# A helical minibinder against the ribosomal silencing factor RsfS

Our target is RsfS from Thermodesulfobacteriota, a member of a protein family that keeps the two ribosomal subunits from joining. The site spans strands, helices and neighboring loops, and it mixes aromatic and aliphatic side chains with serines and acidic residues.

Here is the target: MSSRVKREALATKKTVLKPEDLARLMAQLALNKKVHDLVIIDVRGLSSYADFILVASARSARHVQGVADYLEEELYRENITPLGIEGTDEGQWVLMDYGDVVFHLFFEPVREFYDIEGLWMDATRIKPEDWGLVLAEPTEEDENK

And here is the starting binder, 63 residues long: MTEEERMALLRLSEKRLEEYIARTKVHIRILEEEGDSKGIARVLKTVLRAAERDLADVRRRLQ

Predicted complex (target, then binder):
């Protein structure tokens, strides 16, 4: 298989992912940056906005910003760009809209106050283990907070 | 799931969406009057538009 064919196949894979595969990738990237309480919601048939909604918490506004920047950068390397991102500058509540998948990333106290998950009470929640997701190990920085 | 159960779930979803939308509009107004320094009202408006579209879908399914 020529290198040109390999690059076309990789570019196609990087550009267009099935909604489930995009959600799985975004969930894993968020977990790599040690988000808390990740919830994966299958909203197909319940919402016209997305196929999957991800919700997660972070420990501080700066942690929120770092996760959001990391996700955007890593997805860009895969040639996946968002339709819109809101809230990164403030780090309280970031909404990352990738079309088929929407990620809600919260500074922890803000999530509890606004409780957006109740909008989709009837939707199926996907267990991270069913998608083979791996939690990041704590670092010395996490332990020395 | 029976058709009666499905319609009951849709009516419950309609009620939850209506309550969320009403409450969220109040929150947005308060946050904007205070200057929205944390950028939360901006995000809530995007969520509100999504909820309003979902409510329209639910109402269409109930007809």
């Amino acid at each position: 298989m020529s290198s040109r064919v390999k690059r076309e196949a990789l570019a196609t894979k990087k550009t267009v992912l099935k909604p489930e595969d995009l959600a799985r990738l975004m969930a894993q990237l968020a977990l790599n940056k040690k988000v808390h309480d990740l919830v994966i919601i299958d909203v197909r048939g319940l919402s016209s906005y997305a196929d999957f909604i991800l919700v997660a918490s972070a420990r501080s506004a700066r942690h929120v910003q770092g996760v959001a920047d990391y996700l955007e950068e890593e997805l860009y390397r895969e040639n996946i760009t968002p339709l819109g991102i809101e809230g990164t500058d403030e780090g309280q509540w970031v909404l990352m809209d990738y079309g088929d998948v929407v990620f809600h990333l919260f500074f922890e106290p803000v999530r509890e106050f606004y409780d957006i998950e109740g909008l989709w009470m009837d939707a199926t929640r996907i267990k991270p283990e069913d998608w083979g997701l791996v939690l990041a190990e704590p670092t010395e920085e996490d332990e020395n907070k | 799931m029976t058709e009666e159960e499905r319609m009951a779930l849709l009516r419950l979803s309609e009620k939850r969406l209506e309550e969320y939308i009403a409450r969220t509009k109040v929150h947005i107004r308060i946050l904007e009057e205070e200057g929205d320094s944390k950028g939360i009202a901006r995000v809530l408006k995007t969520v509100l538009r999504a909820a309003e579209r979902d409510l329209a879908d639910v109402r269409r399914r109930l007809q």

The binder lays two helices, joined by a loop, against this site. Every structure and outcome we discuss is a model's prediction rather than a measurement, and real binding may differ. Each trial mutates the current lead, the highest-ranked design so far, and is compared with it.

## The margins of the two helices

Trial 1 makes the mutations R49I and D57S in helix 2, and the pair is predicted to be tolerated. Binder position 49 has no stable partner as arginine or isoleucine, and Ser57 gives up only a glancing contact with target Ser48. With no gain, we keep the starting design.

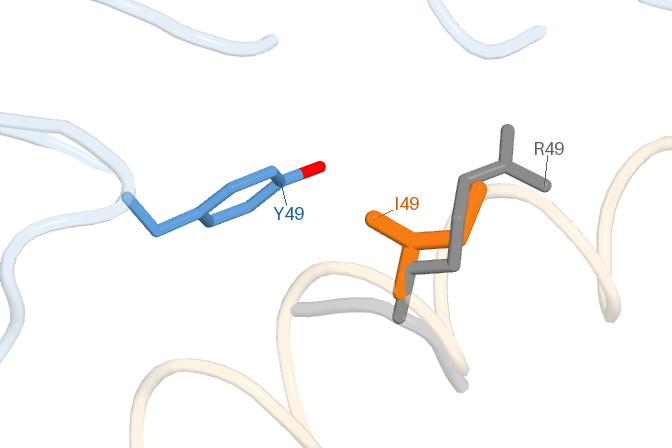
R49I is shown near target Tyr49, with the old side chain in gray, the new one in orange and the target in blue. Throughout, dashed lines are the polar contacts of just the one model drawn; the discussion ignores those that don't recur across predictions.

Trial 2 combines L12R and R53A, and it ranks higher. On helix 1, Leu12 has no lasting contact, whereas Arg12 forms a salt bridge with target Asp122. On helix 2, Ala53 merely grazes target Ser48, replacing an unengaged arginine. Binder Leu9 and Leu17 also settle against target Leu46 and Leu119, respectively. The charge pair is a plausible explanation, although the two mutations are not separated. Both are carried forward.

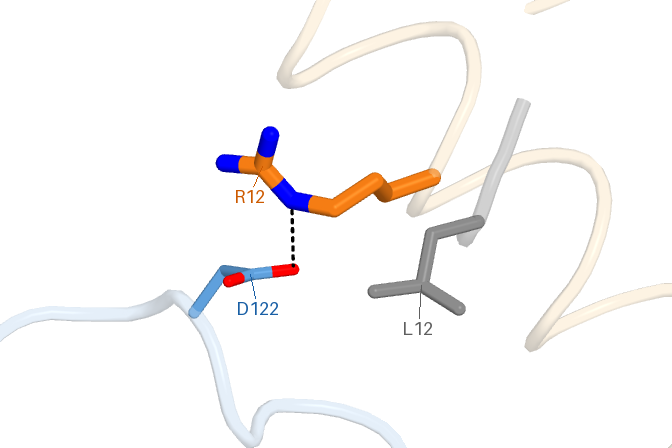
L12R is shown with target Asp122.

## The central face

In trial 3, Y20D with R42W is predicted to be severely damaging. Tyr20, on helix 1, rests against target Ile116 and Leu119; aspartate keeps only Leu119 and puts a charge beside a nonpolar patch. Trp42, on helix 2, lies against target Glu86 and Gly87 but cannot replace arginine's salt bridges to Glu86 and Glu90. The binder's Arg12 bridge disappears too. Either mutation could be costly, and neither is kept.

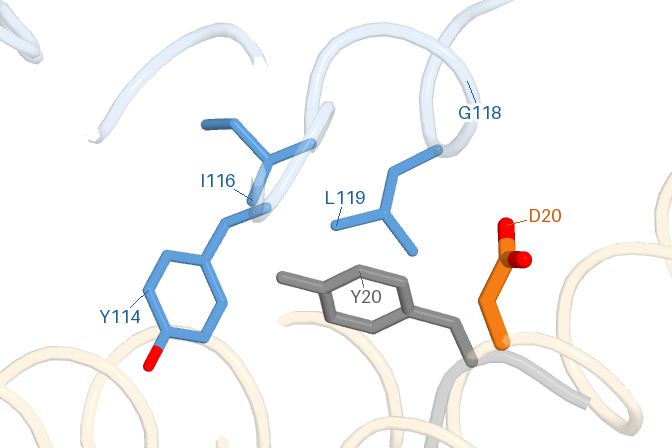
Y20D is shown among target Tyr114, Ile116, Gly118 and Leu119.

Trial 4, V43M plus A50F on helix 2, ranks about level with the current lead, which stays. Met43 meets the same target residues as valine: Glu86, Trp93 and Leu95. Phe50 keeps target Tyr49 and adds Leu95. Helix 2 gains other contacts while helix 1 loses some, so the changes may cancel.

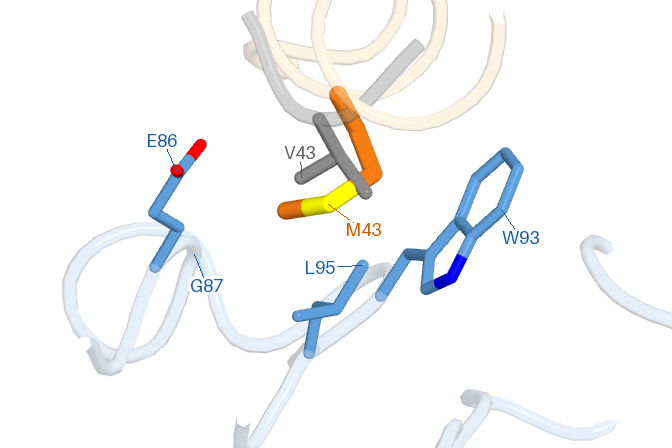
V43M is shown with target Glu86, Gly87, Trp93 and Leu95.

## The target's serine loop

Trial 5 brings K38M and D54S, and the design is less likely to bind, by the model. In the binder's loop, methionine touches target Gln92 just as lysine does. On helix 2, Asp54 hydrogen-bonds to target Ser47 and the backbone of Ser48 and Tyr49. Serine keeps the Ser47 bond and touches target Trp120, but loses the backbone bonds. That loss may explain the drop, and we leave both mutations behind.

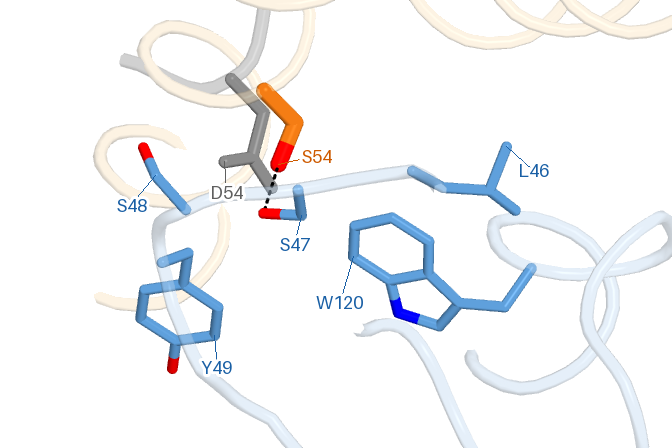
D54S is shown with target Leu46, Ser47, Ser48, Tyr49 and Trp120.

## Along helix 1

Trial 6, L17K, is predicted to be tolerated, and the current lead stands. Lysine leans on target Leu119 as leucine does, presumably using the hydrocarbon part of its side chain.

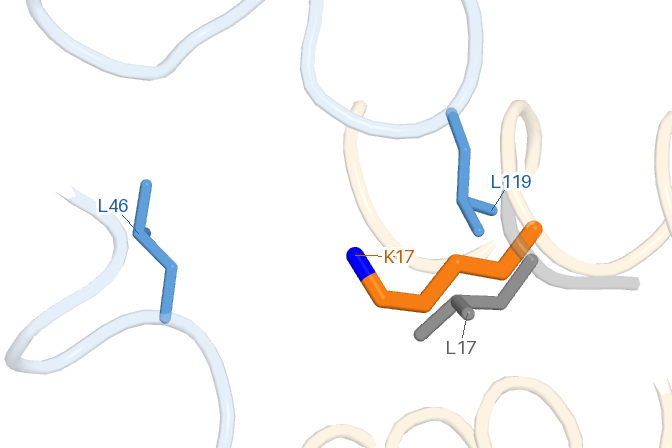
L17K is shown beside target Leu46 and Leu119.

With L31V, trial 7 leaves the ranking essentially unchanged and is not adopted. Both side chains only brush target Tyr114, so shortening this one probably sacrifices little.

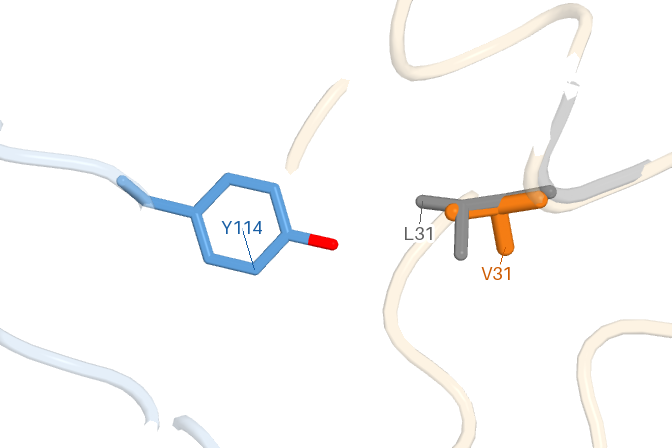
L31V is shown near target Tyr114.

Trial 8 pairs Y20L with K38Y and ranks lower. Binder Leu20 retains target Leu119 but loses Ile116, perhaps because it lacks the ring's reach. Tyr38 still meets target Gln92, although binder Ile40 no longer does. We cannot divide the cost between the mutations, and neither goes forward.

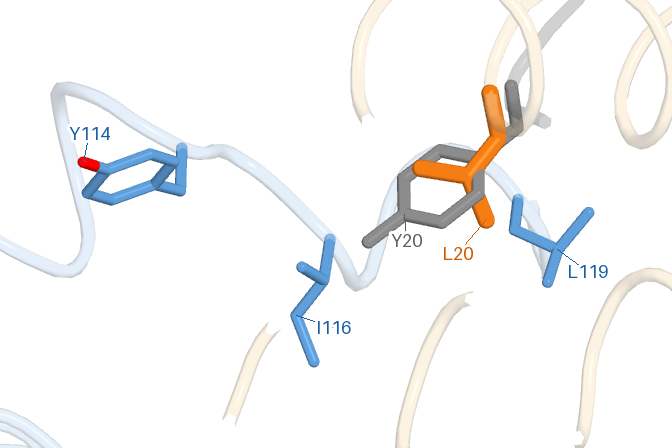
Y20L is shown with target Tyr114, Ile116 and Leu119.

## The polar edges

Trial 9, R12I with R61P, makes the design far less likely to bind, by the model. Binder Ile12 only skims target Asp122, with no salt bridge. Near the end of helix 2, Pro61 loses arginine's hydrogen bond to the backbone of target Gly45, and proline may also disturb the helix. Both losses could contribute, and the pair is dropped.

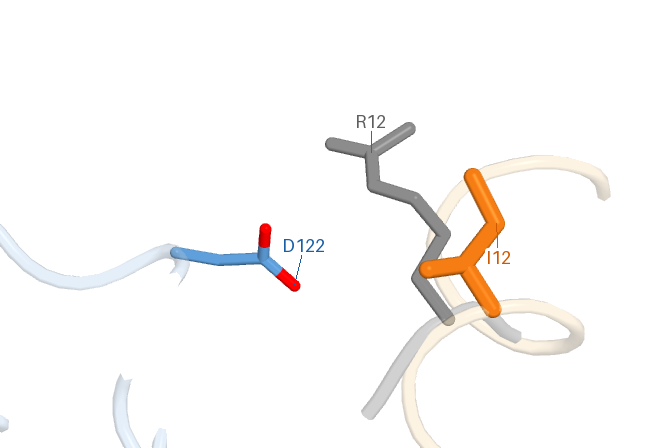
R12I is shown with target Asp122.

Trial 10 introduces R12E and G39L, and it ranks much lower. Binder Glu12 has no stable contact and now shares the charge of target Asp122. In the binder's loop, Leu39 presses on target Glu90, which glycine hardly reaches, but it may restrict a backbone shape that glycine allows. Binder Leu9 and Lys38 lose their contacts as well. We keep the current lead.

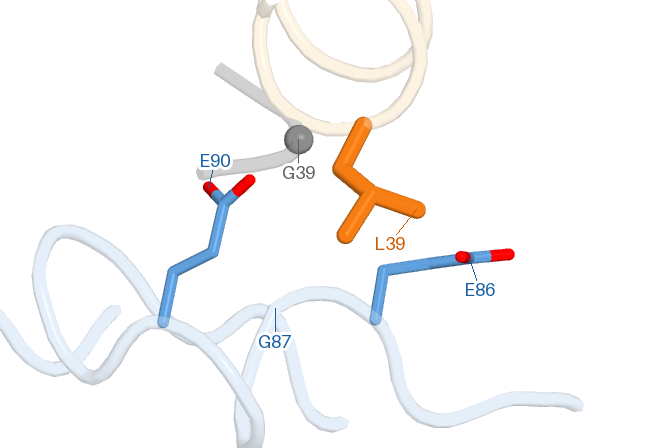
G39L is shown with target Glu86, Gly87 and Glu90, with the old binder superimposed on the new pose.

In trial 11, D54N alone is predicted to be damaging. Asparagine still touches target Ser47, but the hydrogen bonds to that residue and the neighboring backbone are gone. Since the size hardly changes, and serine also loses the backbone bonds, we can infer that this loop prefers a carboxylate, a good acceptor for backbone NH groups. Binder Asp54 stays.

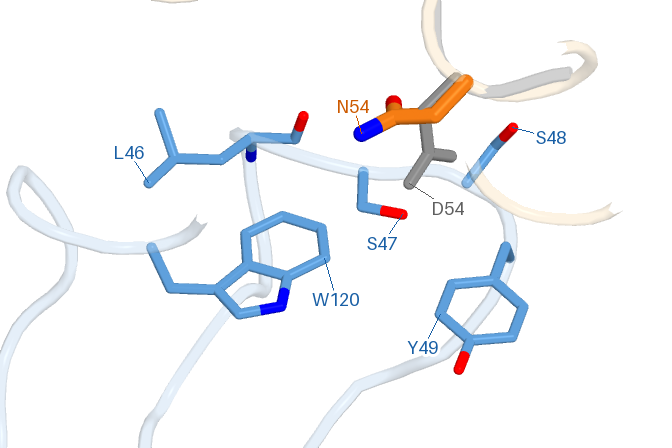
D54N is shown with target Leu46, Ser47, Ser48, Tyr49 and Trp120.

## Around target Tyr114 and Leu119

Trial 12, L17W with L44F, ranks lower and is set aside. Binder Trp17 keeps target Leu119 and adds Trp120, while Phe44 on helix 2 retains leucine's partners, target Trp93 and Tyr114. Elsewhere, contacts are both gained and lost, so they do not clearly explain the decline.

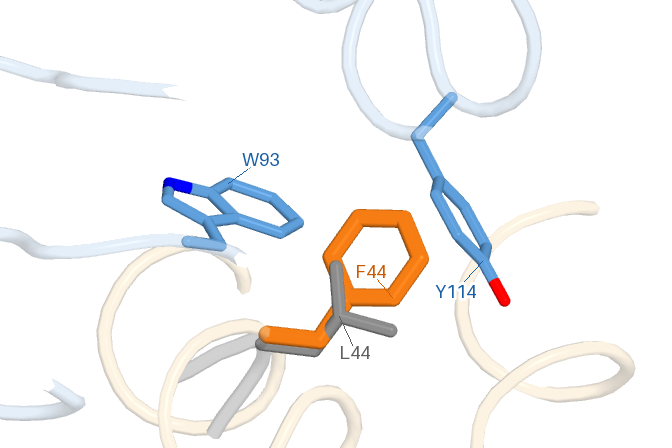
L44F is shown with target Trp93 and Tyr114.

Trial 13 makes Y20F, and the design is about as likely to bind, by the model. Phenylalanine preserves the packing against target Ile116 and Leu119, which suggests that the ring matters more than the hydroxyl in this design. The current lead keeps its tyrosine.

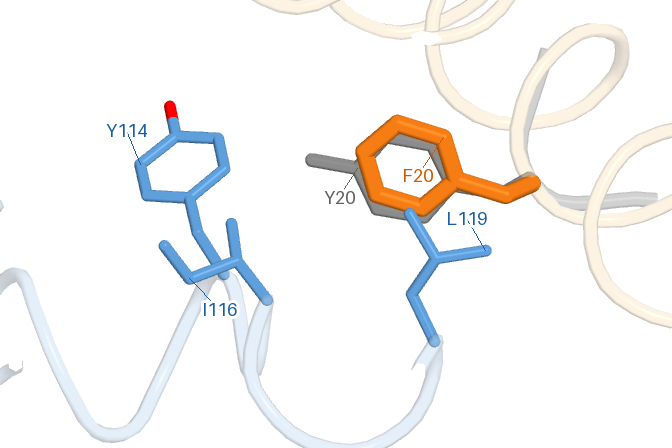
Y20F is shown with target Tyr114, Ile116 and Leu119.

Trial 14 joins R12D to Y20L and is predicted to be damaging. Binder Asp12 puts a negative charge near target Asp122 in place of a salt bridge, and Leu20 again misses target Ile116. Either could account for the result, and neither is retained.

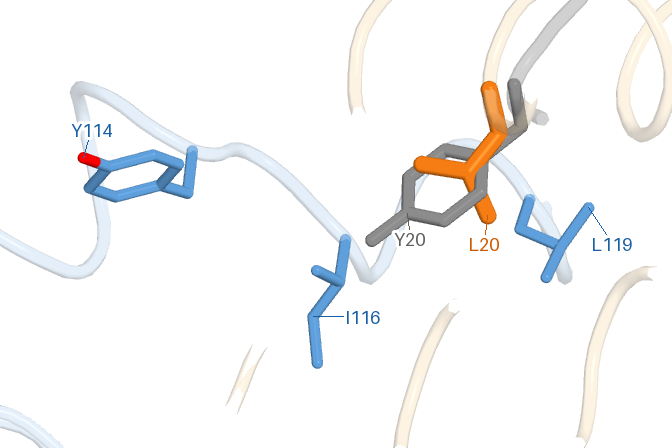
Y20L is shown beside target Tyr114, Ile116 and Leu119.

Trial 15, R16Y on helix 1, ranks lower, so arginine remains. Tyrosine keeps contact with target Leu119 and Met121 and adds Gly118, but forfeits the salt bridge to Asp122. Binder Leu9 and Leu17 also disengage. The added packing apparently cannot make up for these losses.

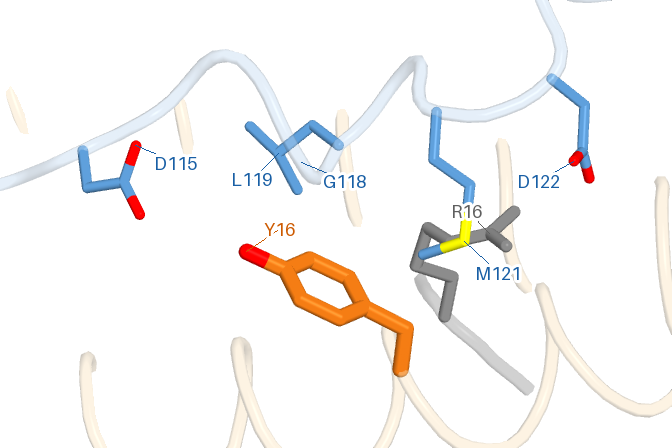
R16Y is shown with target Asp115, Gly118, Leu119, Met121 and Asp122.

Trial 16, A51Y on helix 2, is predicted to be advantageous. Alanine has no regular partner, whereas tyrosine reaches target Leu119. Binder Tyr20 also gains contact with target Gly118 and hydrogen bonds to the backbone of Asp115 and Leu119. The new ring may fill a gap and help seat helix 1. This design becomes the current lead.

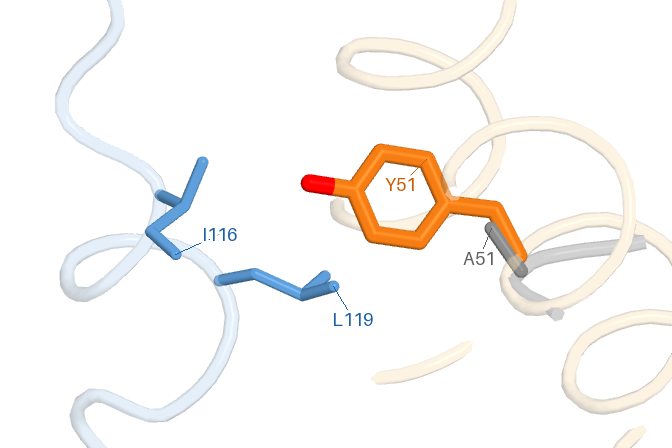
A51Y is shown with target Ile116 and Leu119.

## The binder's connecting loop

Trial 17, K38T, is predicted to be tolerated, without displacing the current lead. Threonine touches target Gln92, as lysine, methionine and tyrosine all do, so that contact seems undemanding.

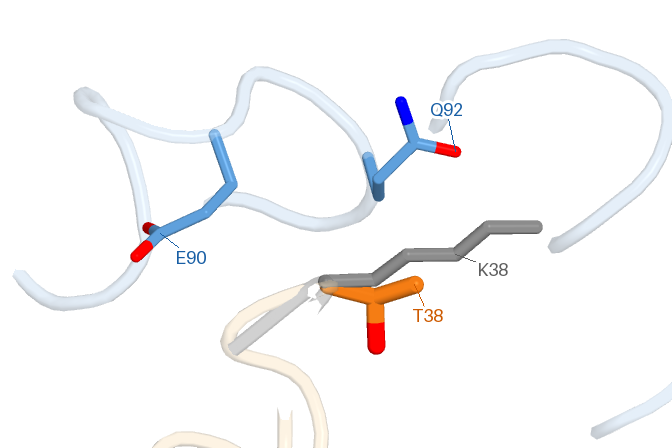
K38T is shown near target Glu90 and Gln92.

## The whole interface

The best design overall comes from trial 16. It carries L12R, R53A and A51Y, ranks far higher than the start, and has a confidently predicted interface.

Its sequence is: MTEEERMALLRRSEKRLEEYIARTKVHIRILEEEGDSKGIARVLKTVLRAYEADLADVRRRLQ

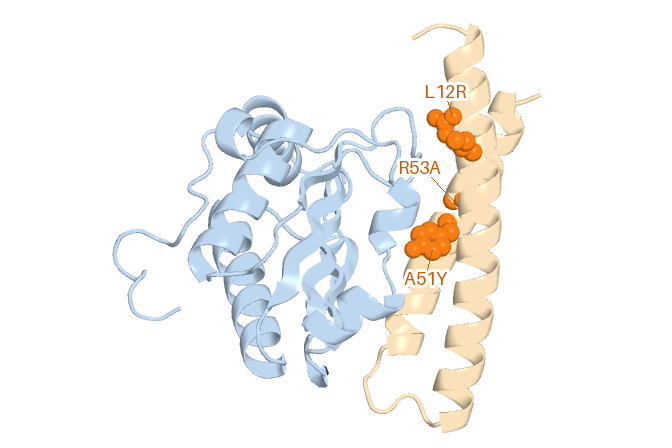
The final complex is shown with the target in pale blue, the binder in pale orange and the side chains that differ from the start as orange spheres.

So what does RsfS want from a binder? The predictions favor arginines at binder positions 12 and 16, facing target Asp122, and aspartate at 54, hydrogen-bonded to the target's serine loop. Around target Leu119, they favor an aromatic ring at binder position 20 and tyrosine at 51. Binder Ile40, Val43, Leu44 and Val47 supply a nonpolar cover for target Trp93. Binder Arg42 and Arg61 add polar contacts, though neither is tested alone.

The predictions leave room for variation at binder positions 31, 38, 49 and 57, and for lysine at 17. They argue against removing the charge at 16 or 54. On the evidence of paired mutations only, they also disfavor acidic residues at 12, leucine or aspartate at 20, proline at 61, and enlarging 17 and 44 together.